The starting design is an 83-residue minibinder modelled against FabZ, a 3-hydroxyacyl-[acyl-carrier-protein] dehydratase from Planctomycetota.

Target sequence: MKYSQLDRILDLEPGERLVAERTLQPDEDYLRDHFPRFPVMPGVMMLETLTQAATWMIHAGDDFASPLLLVHEVRNVKFGDFLAPHQTLQVSATKMKEVDGIITVKGEASKAGRTTVSARILLRRDQYQVEDGGLRNAEIRRRTKKKFTELFGDILSPTTKST

Starting binder: GLDEDFFNLLILSDKSLDKIFDAMEEFLIRKGLFKPDDPNMSEEEQLEEFRKNFKKYKKKFKKLFKKARKRKKEEYGIEFLDD

Structure prediction before any mutation:
């Protein structure tokens, strides 16, 4: 199962906005069951794509200070179009507000200017509760930041588009 | 590990996941995208095949989510939202 849903980040203002792309590959595992005569990206995978854009946007703004960003809630989910193999979503995430530790992010994906999915994504920061002096949480932060760089390149350096 | 690279939607309750699947099924039906690409099937047969495949797909994802959520709770102490 493909876990990472964003192929590349096109624009990033850390903690405020992220624009990315996702191209549906014809060999993705879930397409065999969704649907044999009409293969399209499942709505839950489109929504997952929005949540990943939101979490990467916030992680970048935090400089990965929190080991976990958890989806607290997803509101106002609307599906507007399909994504077929070889088609590309443009995905955006925009921070709307942060109140009482809950971060509200507007997520939207489009295909050729038409919205395929939109939602409000509510995130909270968290960490593992273990008695190890913080070692596990520190390792998760390090691995998350390393994964970001492996997936998207060193775009948070001072000489890249991070605003 | 799987837990560090897991789907974000795994945290959602079954009730929230059901709402998402219901919204997607409703959208697909409204768009008429269960309609045939097979001239040898009636519209009713193709709708039934679509609903069968959607139900199978929903079961597969919910089984995956249930298994992953149980592992996350036991190993990492992450609490999931209840319905």
């Amino acid at each position: 199962m493909k876990y990472s849903q964003l192929d590349r980040i096109l624009d990033l203002e850390p903690g405020e906005r992220l624009v990315a792309e996702r191209t549906l590959q014809p060999d993705e595992d879930y397409l065999r069951d969704h649907f044999p005569r009409f293969p399209v990206m499942p709505g839950v995978m489109m929504l997952e794509t929005l949540t990943q854009a939101a979490t990467w946007m916030i992680h970048a703004g935090d400089d990965f200070a929190s080991p976990l960003l958890l989806v607290h809630e997803v509101r106002n989910v609307k599906f507007g179009d399909f994504l077929a193999p070889h088609q590309t979503l443009q995905v955006s995430a925009t921070k709307m507000k942060e109140v009482d530790g809950i971060i509200t992010v507007k997520g939207e994906a489009s295909k050729a200017g038409r919205t395929t999915v939109s939602a409000r994504i509510l995130l909270r920061r968290d960490q593992y509760q273990v008695e190890d002096g913080g070692l596990r949480n520190a390792e998760i932060r390090r691995r998350t930041k390393k994964k970001f760089t492996e997936l998207f390149g060193d775009i948070l350096s001072p000489t890249t588009k991070s605003t | 590990g799987l837990d560090e690279d897991f789907f974000n939607l795994l945290i959602l309750s079954d009730k929230s996941l059901d709402k998402i699947f219901d919204a997607m099924e409703e959208f697909l039906i409204r768009k008429g995208l269960f309609k045939p690409d097979d001239p040898n099937m009636s519209e009713e047969e193709q709708l039934e095949e679509f609903r069968k495949n959607f139900k199978k797909y929903k079961k597969k994802f919910k089984k995956l989510f249930k298994k992953a959520r149980k592992r996350k709770k036991e190993e990492y102490g992450i609490e999931f939202l209840d319905d």

In the binder's opening loop, F7 and L9 rest against the target helix carrying M45, L47 and E48, while N8 hydrogen-bonds to target E48, T51 and T55. The binder's first helix lays M24 and F27 against the target loop running from F79 to F82. Its middle loop reaches target R37, and its second helix presents aromatic side chains to target Y30, H34, F35 and Y128.

All structures and effects on binding here are computed, not measured, and reflect how a model judges the interface. Each design is compared with the baseline, meaning the best design so far.

## Design 1: positions 11, 27 and 75

Introduced together, I to K at position 11, F to L at position 27 and E to S at position 75 have no predicted effect on binding. Binder K11 lies against target L70 as the isoleucine does, which lysine's long hydrocarbon stem allows. The smaller L27 keeps target F79, G80 and D81 but loses F82, and S75 gives up a faint contact with target R136. Binder D3 gains a salt bridge to target K147, so gains may offset losses. The baseline stays.

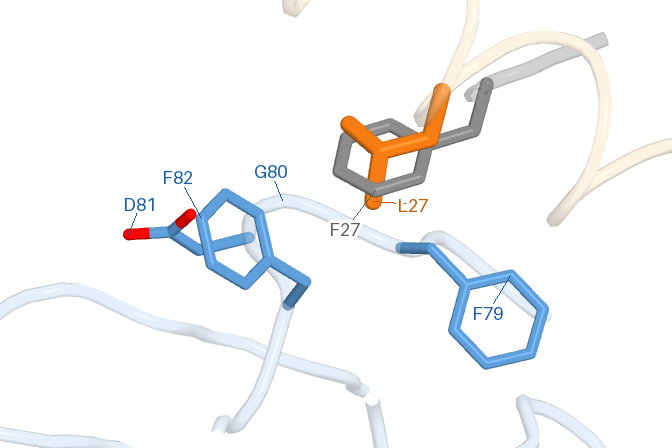
F to L at binder position 27 beside target F79, G80, D81 and F82, with the old side chain gray, the new one orange and target residues blue. These views use one predicted model apiece and draw its polar contacts as dashes; a bond that most other predictions lack is treated as absent in the text.

## Design 2: position 8

The binder bearing N to G at position 8 is predicted to perform like the baseline. Asparagine hydrogen-bonds to target E48, T51 and T55, whereas glycine only grazes E48, T51 and V71. Binder F7 also loses target M45 and E48. The contacts do not explain this tolerance, though hydrogen bonds often yield little net gain because they replace bonds to water. N8 is retained.

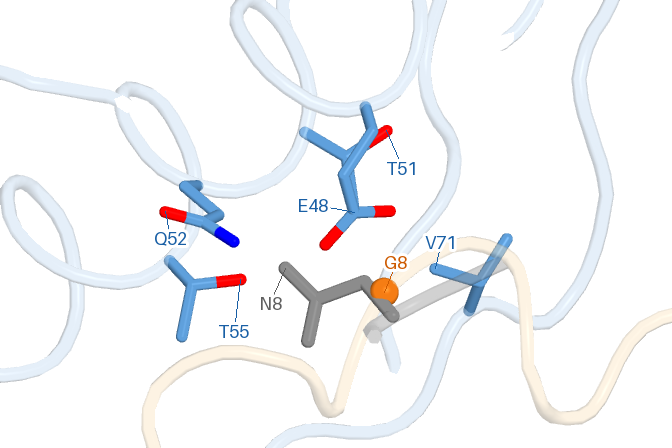
N to G at binder position 8, with target E48, T51, Q52, T55 and V71.

## Design 3: position 36

For P to L at position 36, the prediction is an improvement. The proline has no lasting contact with the target, and leucine just brushes target R37, while binder L33 loses target F82. So small a gain hardly accounts for the result. Removing proline's backbone constraint may let the middle loop settle differently. This design becomes the baseline.

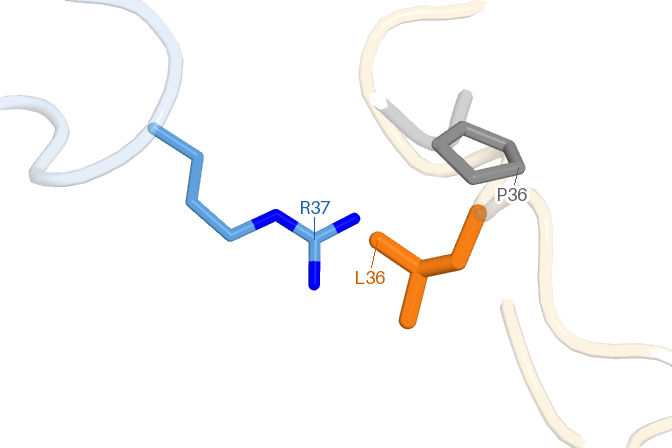
P to L at binder position 36, with target R37.

## Design 4: position 76

Y to F at position 76 brings no predicted change in binding. Tyrosine touches target Y128 and R136, and phenylalanine keeps only Y128. The edit removes just a hydroxyl, so that group and the arginine contact appear dispensable. The baseline keeps Y76.

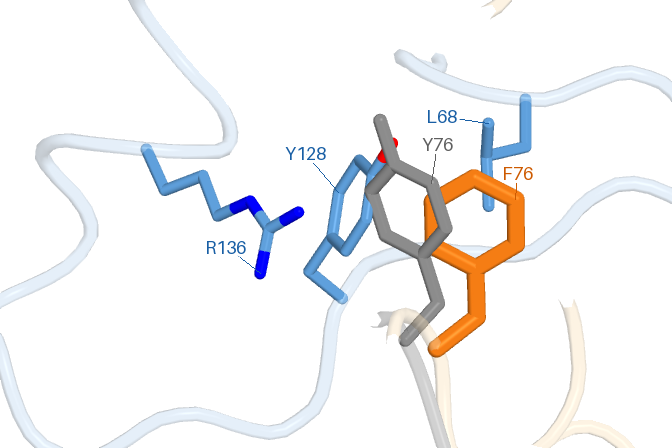
Y to F at binder position 76, with target L68, Y128 and R136 and the old binder overlaid on the new pose.

## Design 5: positions 7, 9 and 76

With F to W at position 7, L to Y at position 9 and Y to D at position 76, the binder is a weaker predicted hit than the baseline. Binder F7 nestles among target M1, Y3, M45 and E48, but W7 finds no stable partner. Y9 trades leucine's contacts with target L47 and E48, including a backbone hydrogen bond, for target Y3. D76 leaves target Y128 and makes a backbone hydrogen bond to R136.

The binder shifts, and its N8 loses hydrogen bonds to target E48 and T51. The larger rings may fit the opening loop poorly, but no single edit can be blamed. All three are dropped.

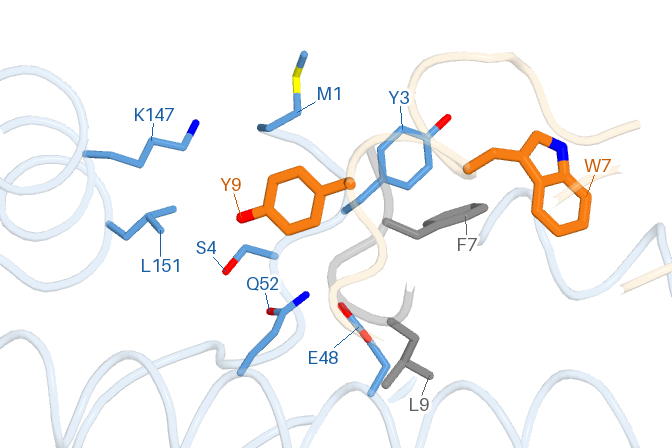
L to Y at binder position 9 and F to W at position 7, with target M1, Y3, S4, E48, Q52, K147 and L151 and the old binder overlaid on the new pose.

## Design 6: positions 3, 7 and 24

Together, D to N at position 3, F to V at position 7 and M to K at position 24 severely impair predicted binding. Binder N3 gains only a glancing contact with target Y3, and V7 loses all of phenylalanine's partners. K24 keeps target G43 and F79 but loses V44, and brings a charge to a largely nonpolar patch. Again the binder moves and its N8 loses hydrogen bonds.

Both a larger and a smaller residue at position 7 have now lost contact, suggesting that phenylalanine fits particularly well, though other edits accompany each. The baseline stands.

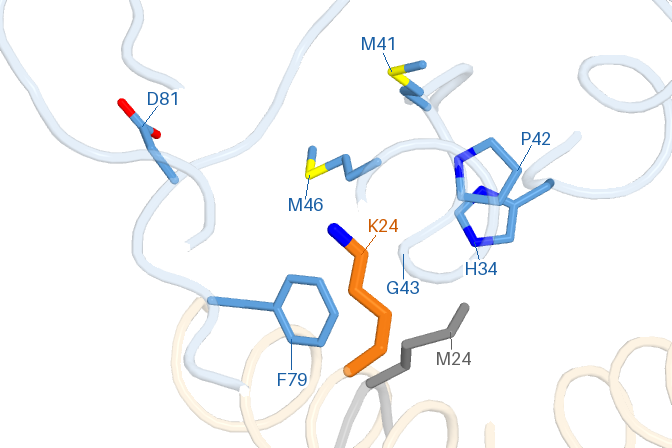
M to K at binder position 24, with target H34, M41, P42, G43, M46, F79 and D81.

## Design 7: position 21

The binder bearing F to Y at position 21 is predicted to underperform the baseline. Tyrosine sits more firmly against target V44 than phenylalanine does, yet binder F27 and L28 lose target F82, and binder R30 loses its hydrogen bond to the backbone of target F79. Despite gains elsewhere, the added hydroxyl may suit this nonpolar spot poorly and disturb the first helix. F21 stays.

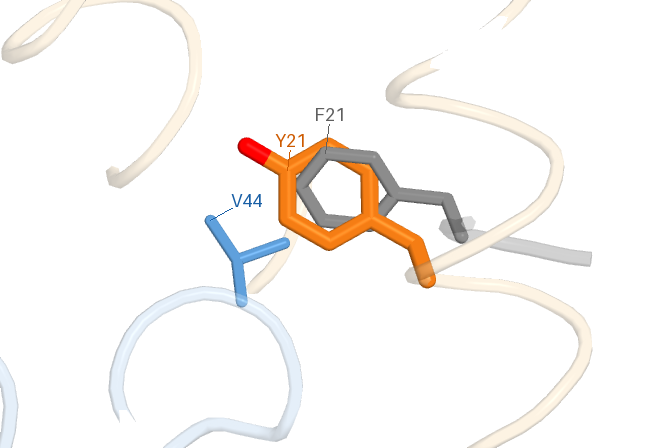
F to Y at binder position 21, with target V44.

## Design 8: position 36

L to M at position 36 is a predicted setback. Both side chains only skim target R37, and the one contact lost is the hydrogen bond from binder R30 to the backbone of target F79. The contacts say little about why, though flexible methionine may support the loop less well than branched leucine. L36 is kept.

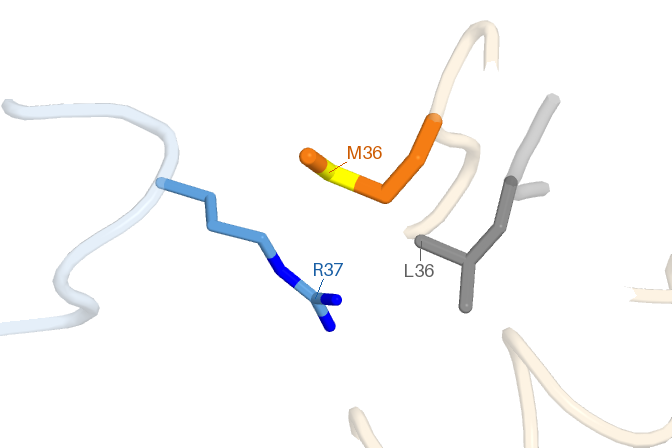
L to M at binder position 36, with target R37.

## Design 9: position 24

M to N at position 24 gives a better predicted binder. Asparagine keeps target G43 and F79 and loses V44. The pose shifts: binder L9 reaches target T51, while binder L36 settles against target R37 and binder D38 forms a salt bridge with it. Binder F27 and L28 lose target F82, and binder R30 loses its bond to target F79, as in design 7, so those losses need not be costly.

Lysine in design 6 has the same partners as asparagine, so a short, neutral side chain may be what lets the helix reseat favorably. This is the new baseline.

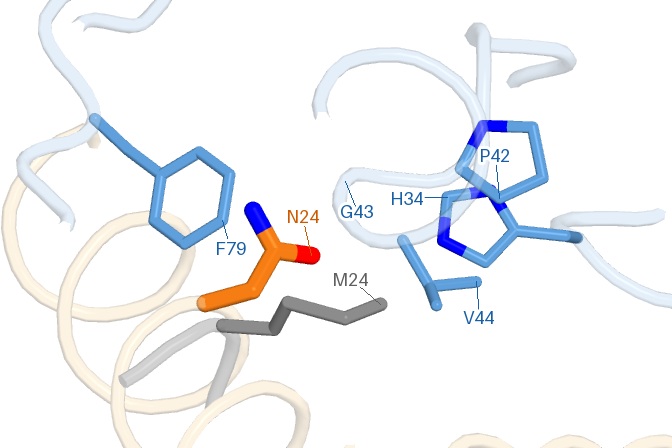
M to N at binder position 24, with target H34, P42, G43, V44 and F79.

## Design 10: position 57

With Y to L at position 57, the binder is computed to be comparable to the baseline. Both residues lie against target H34 and P42. This patch seems to accept nonpolar bulk without needing a ring or a hydroxyl. The edit is not adopted here.

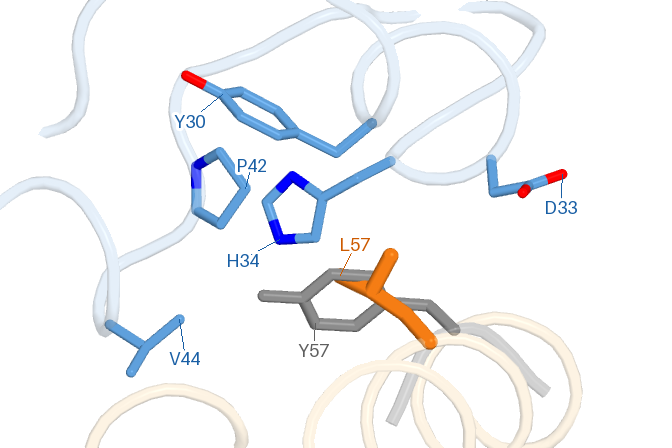
Y to L at binder position 57, with target Y30, D33, H34, P42 and V44.

## Design 11: positions 20, 33 and 80

Combining I to L at position 20, L to A at position 33 and F to Y at position 80 has no predicted effect on binding. Binder L20 keeps target L47 and exchanges V44 for V77. A33 keeps target F38 and exchanges F35 for F82. Neither residue at binder position 80 engages the target. Trading one hydrophobic neighbor for another plausibly leaves the balance even. The baseline is unchanged.

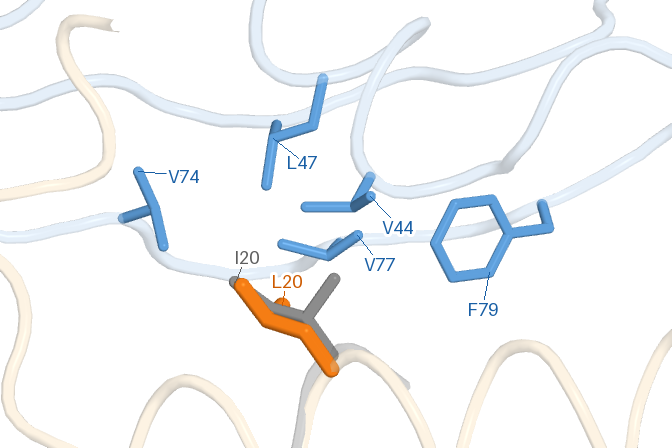
I to L at binder position 20, with target V44, L47, V74, V77 and F79.

## Design 12: positions 11, 53 and 57

The binder bearing I to A at position 11, N to K at position 53 and Y to L at position 57 is predicted to outperform the baseline. A11 still touches target V71, and L57 still covers target H34 and P42. K53 reaches target F35, where asparagine has no steady contact, and lysine's stem is well suited to lying along a ring. Binder L12, F61 and I78 gain target E73, P42 and L68 respectively, although the salt bridge to target R37 goes.

The edit at position 57 is neutral alone, so the gain probably involves the other two or the combination. All three enter the baseline.

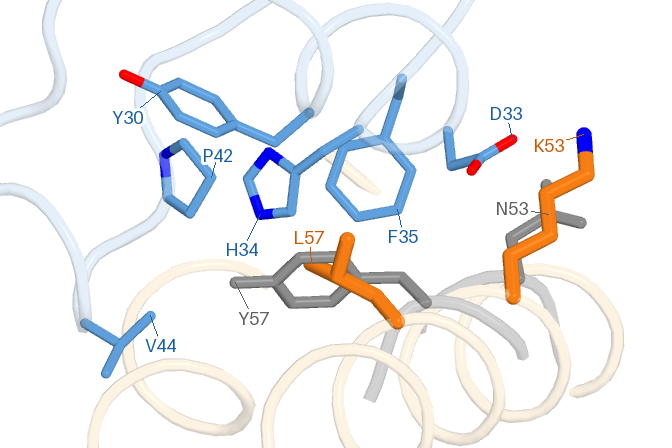
Y to L at binder position 57 and N to K at position 53, with target Y30, D33, H34, F35, P42 and V44.

## Design 13: positions 12, 57 and 75

For L to M at position 12, L to H at position 57 and E to A at position 75, the prediction is a neutral change. Binder M12 keeps target V71 and V74 but loses E73. A75 rests against target Y128, where glutamate only brushes Y128 and R136. H57 meets target H34 and P42 just as leucine and tyrosine do, further suggesting a tolerant position. None is carried forward.

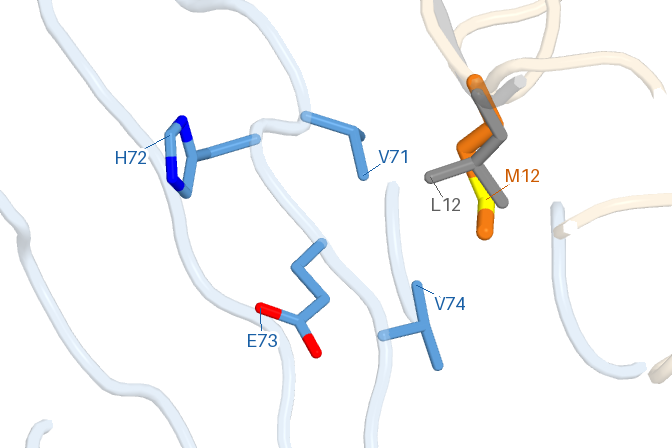
L to M at binder position 12, with target V71, H72, E73 and V74.

## Design 14: positions 11, 27 and 64

A to M at position 11, F to R at position 27 and L to Y at position 64 give a worse predicted binder. M11 adds target L70 to V71, and Y64 trades a faint contact with target M1 for Y3. R27 hydrogen-bonds to the backbone of target F79 but uncovers G80 and D81, which both phenylalanine and leucine cover. That loss may matter, but the edits are not separated, and binder I78 and E79 also release target L68 and R124. The baseline holds.

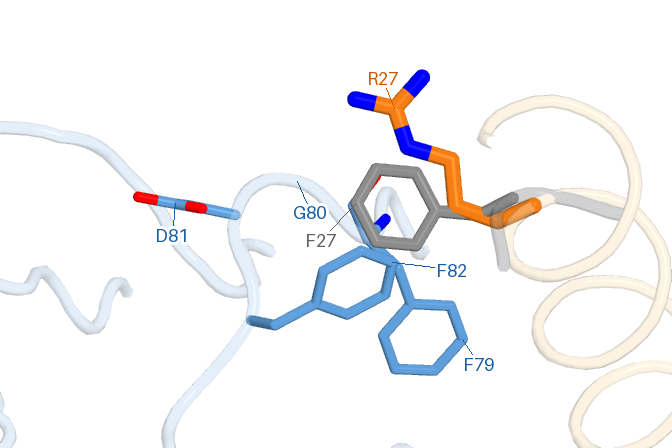
F to R at binder position 27, with target F79, G80, D81 and F82.

## Design 15: positions 10, 28 and 37

With L to Y at position 10, L to E at position 28 and D to F at position 37, the binder is a stronger predicted hit than the baseline. Y10 lightly touches target L70, where leucine has no regular partner. E28 gives up leucine's contact with target F35, hydrogen-bonds to target H34 and lies against target F82. F37 replaces aspartate's slight contact with target R37 with packing against target F35 and F38.

Binder N24 now hydrogen-bonds to the backbone of target V44, and binder K56 forms a salt bridge with target D33. Pairing a carboxylate with histidine and a ring with other rings plausibly helps, though the credit cannot be divided. All three edits are kept.

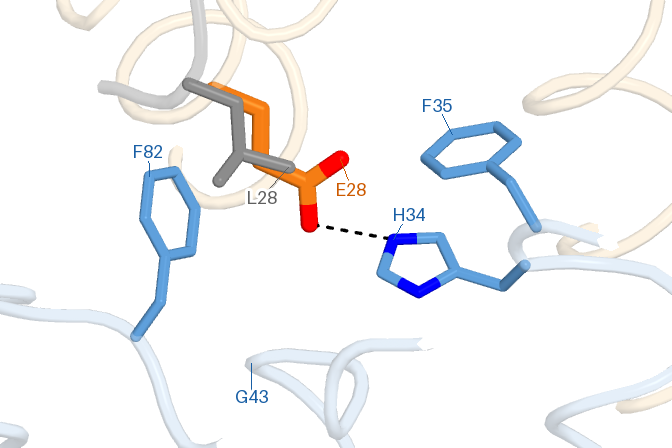
L to E at binder position 28, with target H34, F35, G43 and F82.

## The final binder and its target

Design 15 is the best overall, with a confidently modelled interface and far better predicted binding than the start. It carries Y10, A11, N24, E28, L36, F37, K53 and L57.

Final binder: GLDEDFFNLYALSDKSLDKIFDANEEFEIRKGLFKLFDPNMSEEEQLEEFRKKFKKLKKKFKKLFKKARKRKKEEYGIEFLDD

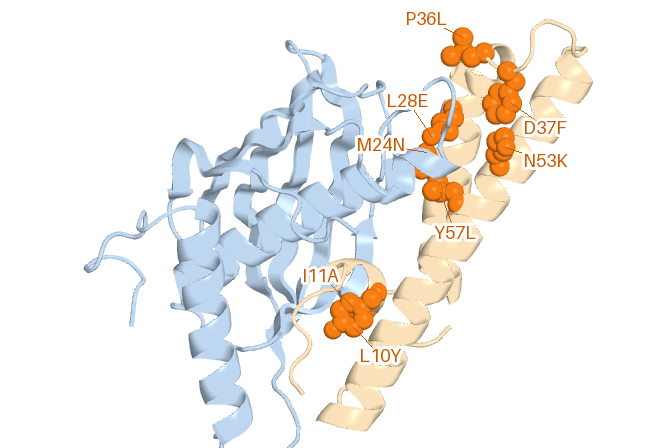
The final complex, with the target pale blue, the binder pale orange and side chains that differ from the start as orange spheres.

The predictions favor a largely hydrophobic interface with a few well-placed polar groups. Binder F7 and L9 fit around target M45, L47 and E48, F21 meets target V44, and a nonpolar residue at position 27 covers the target's F79 loop. Leucine is preferred at position 36, and the best design surrounds target F35 with binder L33, F37, F50 and K53.

Among polar residues, the clearest predicted preference is asparagine at binder position 24, which ultimately bonds to the backbone of target G43 and V44. Binder E28 near target H34 and lysines near target D29 and D33 also feature, though none is tested alone. Binder positions 8, 57 and 76 tolerate the single edits tried.

The predictions argue against tyrosine at binder position 21 and against proline or methionine at 36. Less certainly, because these edits come in groups, they discourage resizing F7, tyrosine at 9, aspartate at 76, and long positive side chains at 24 or 27.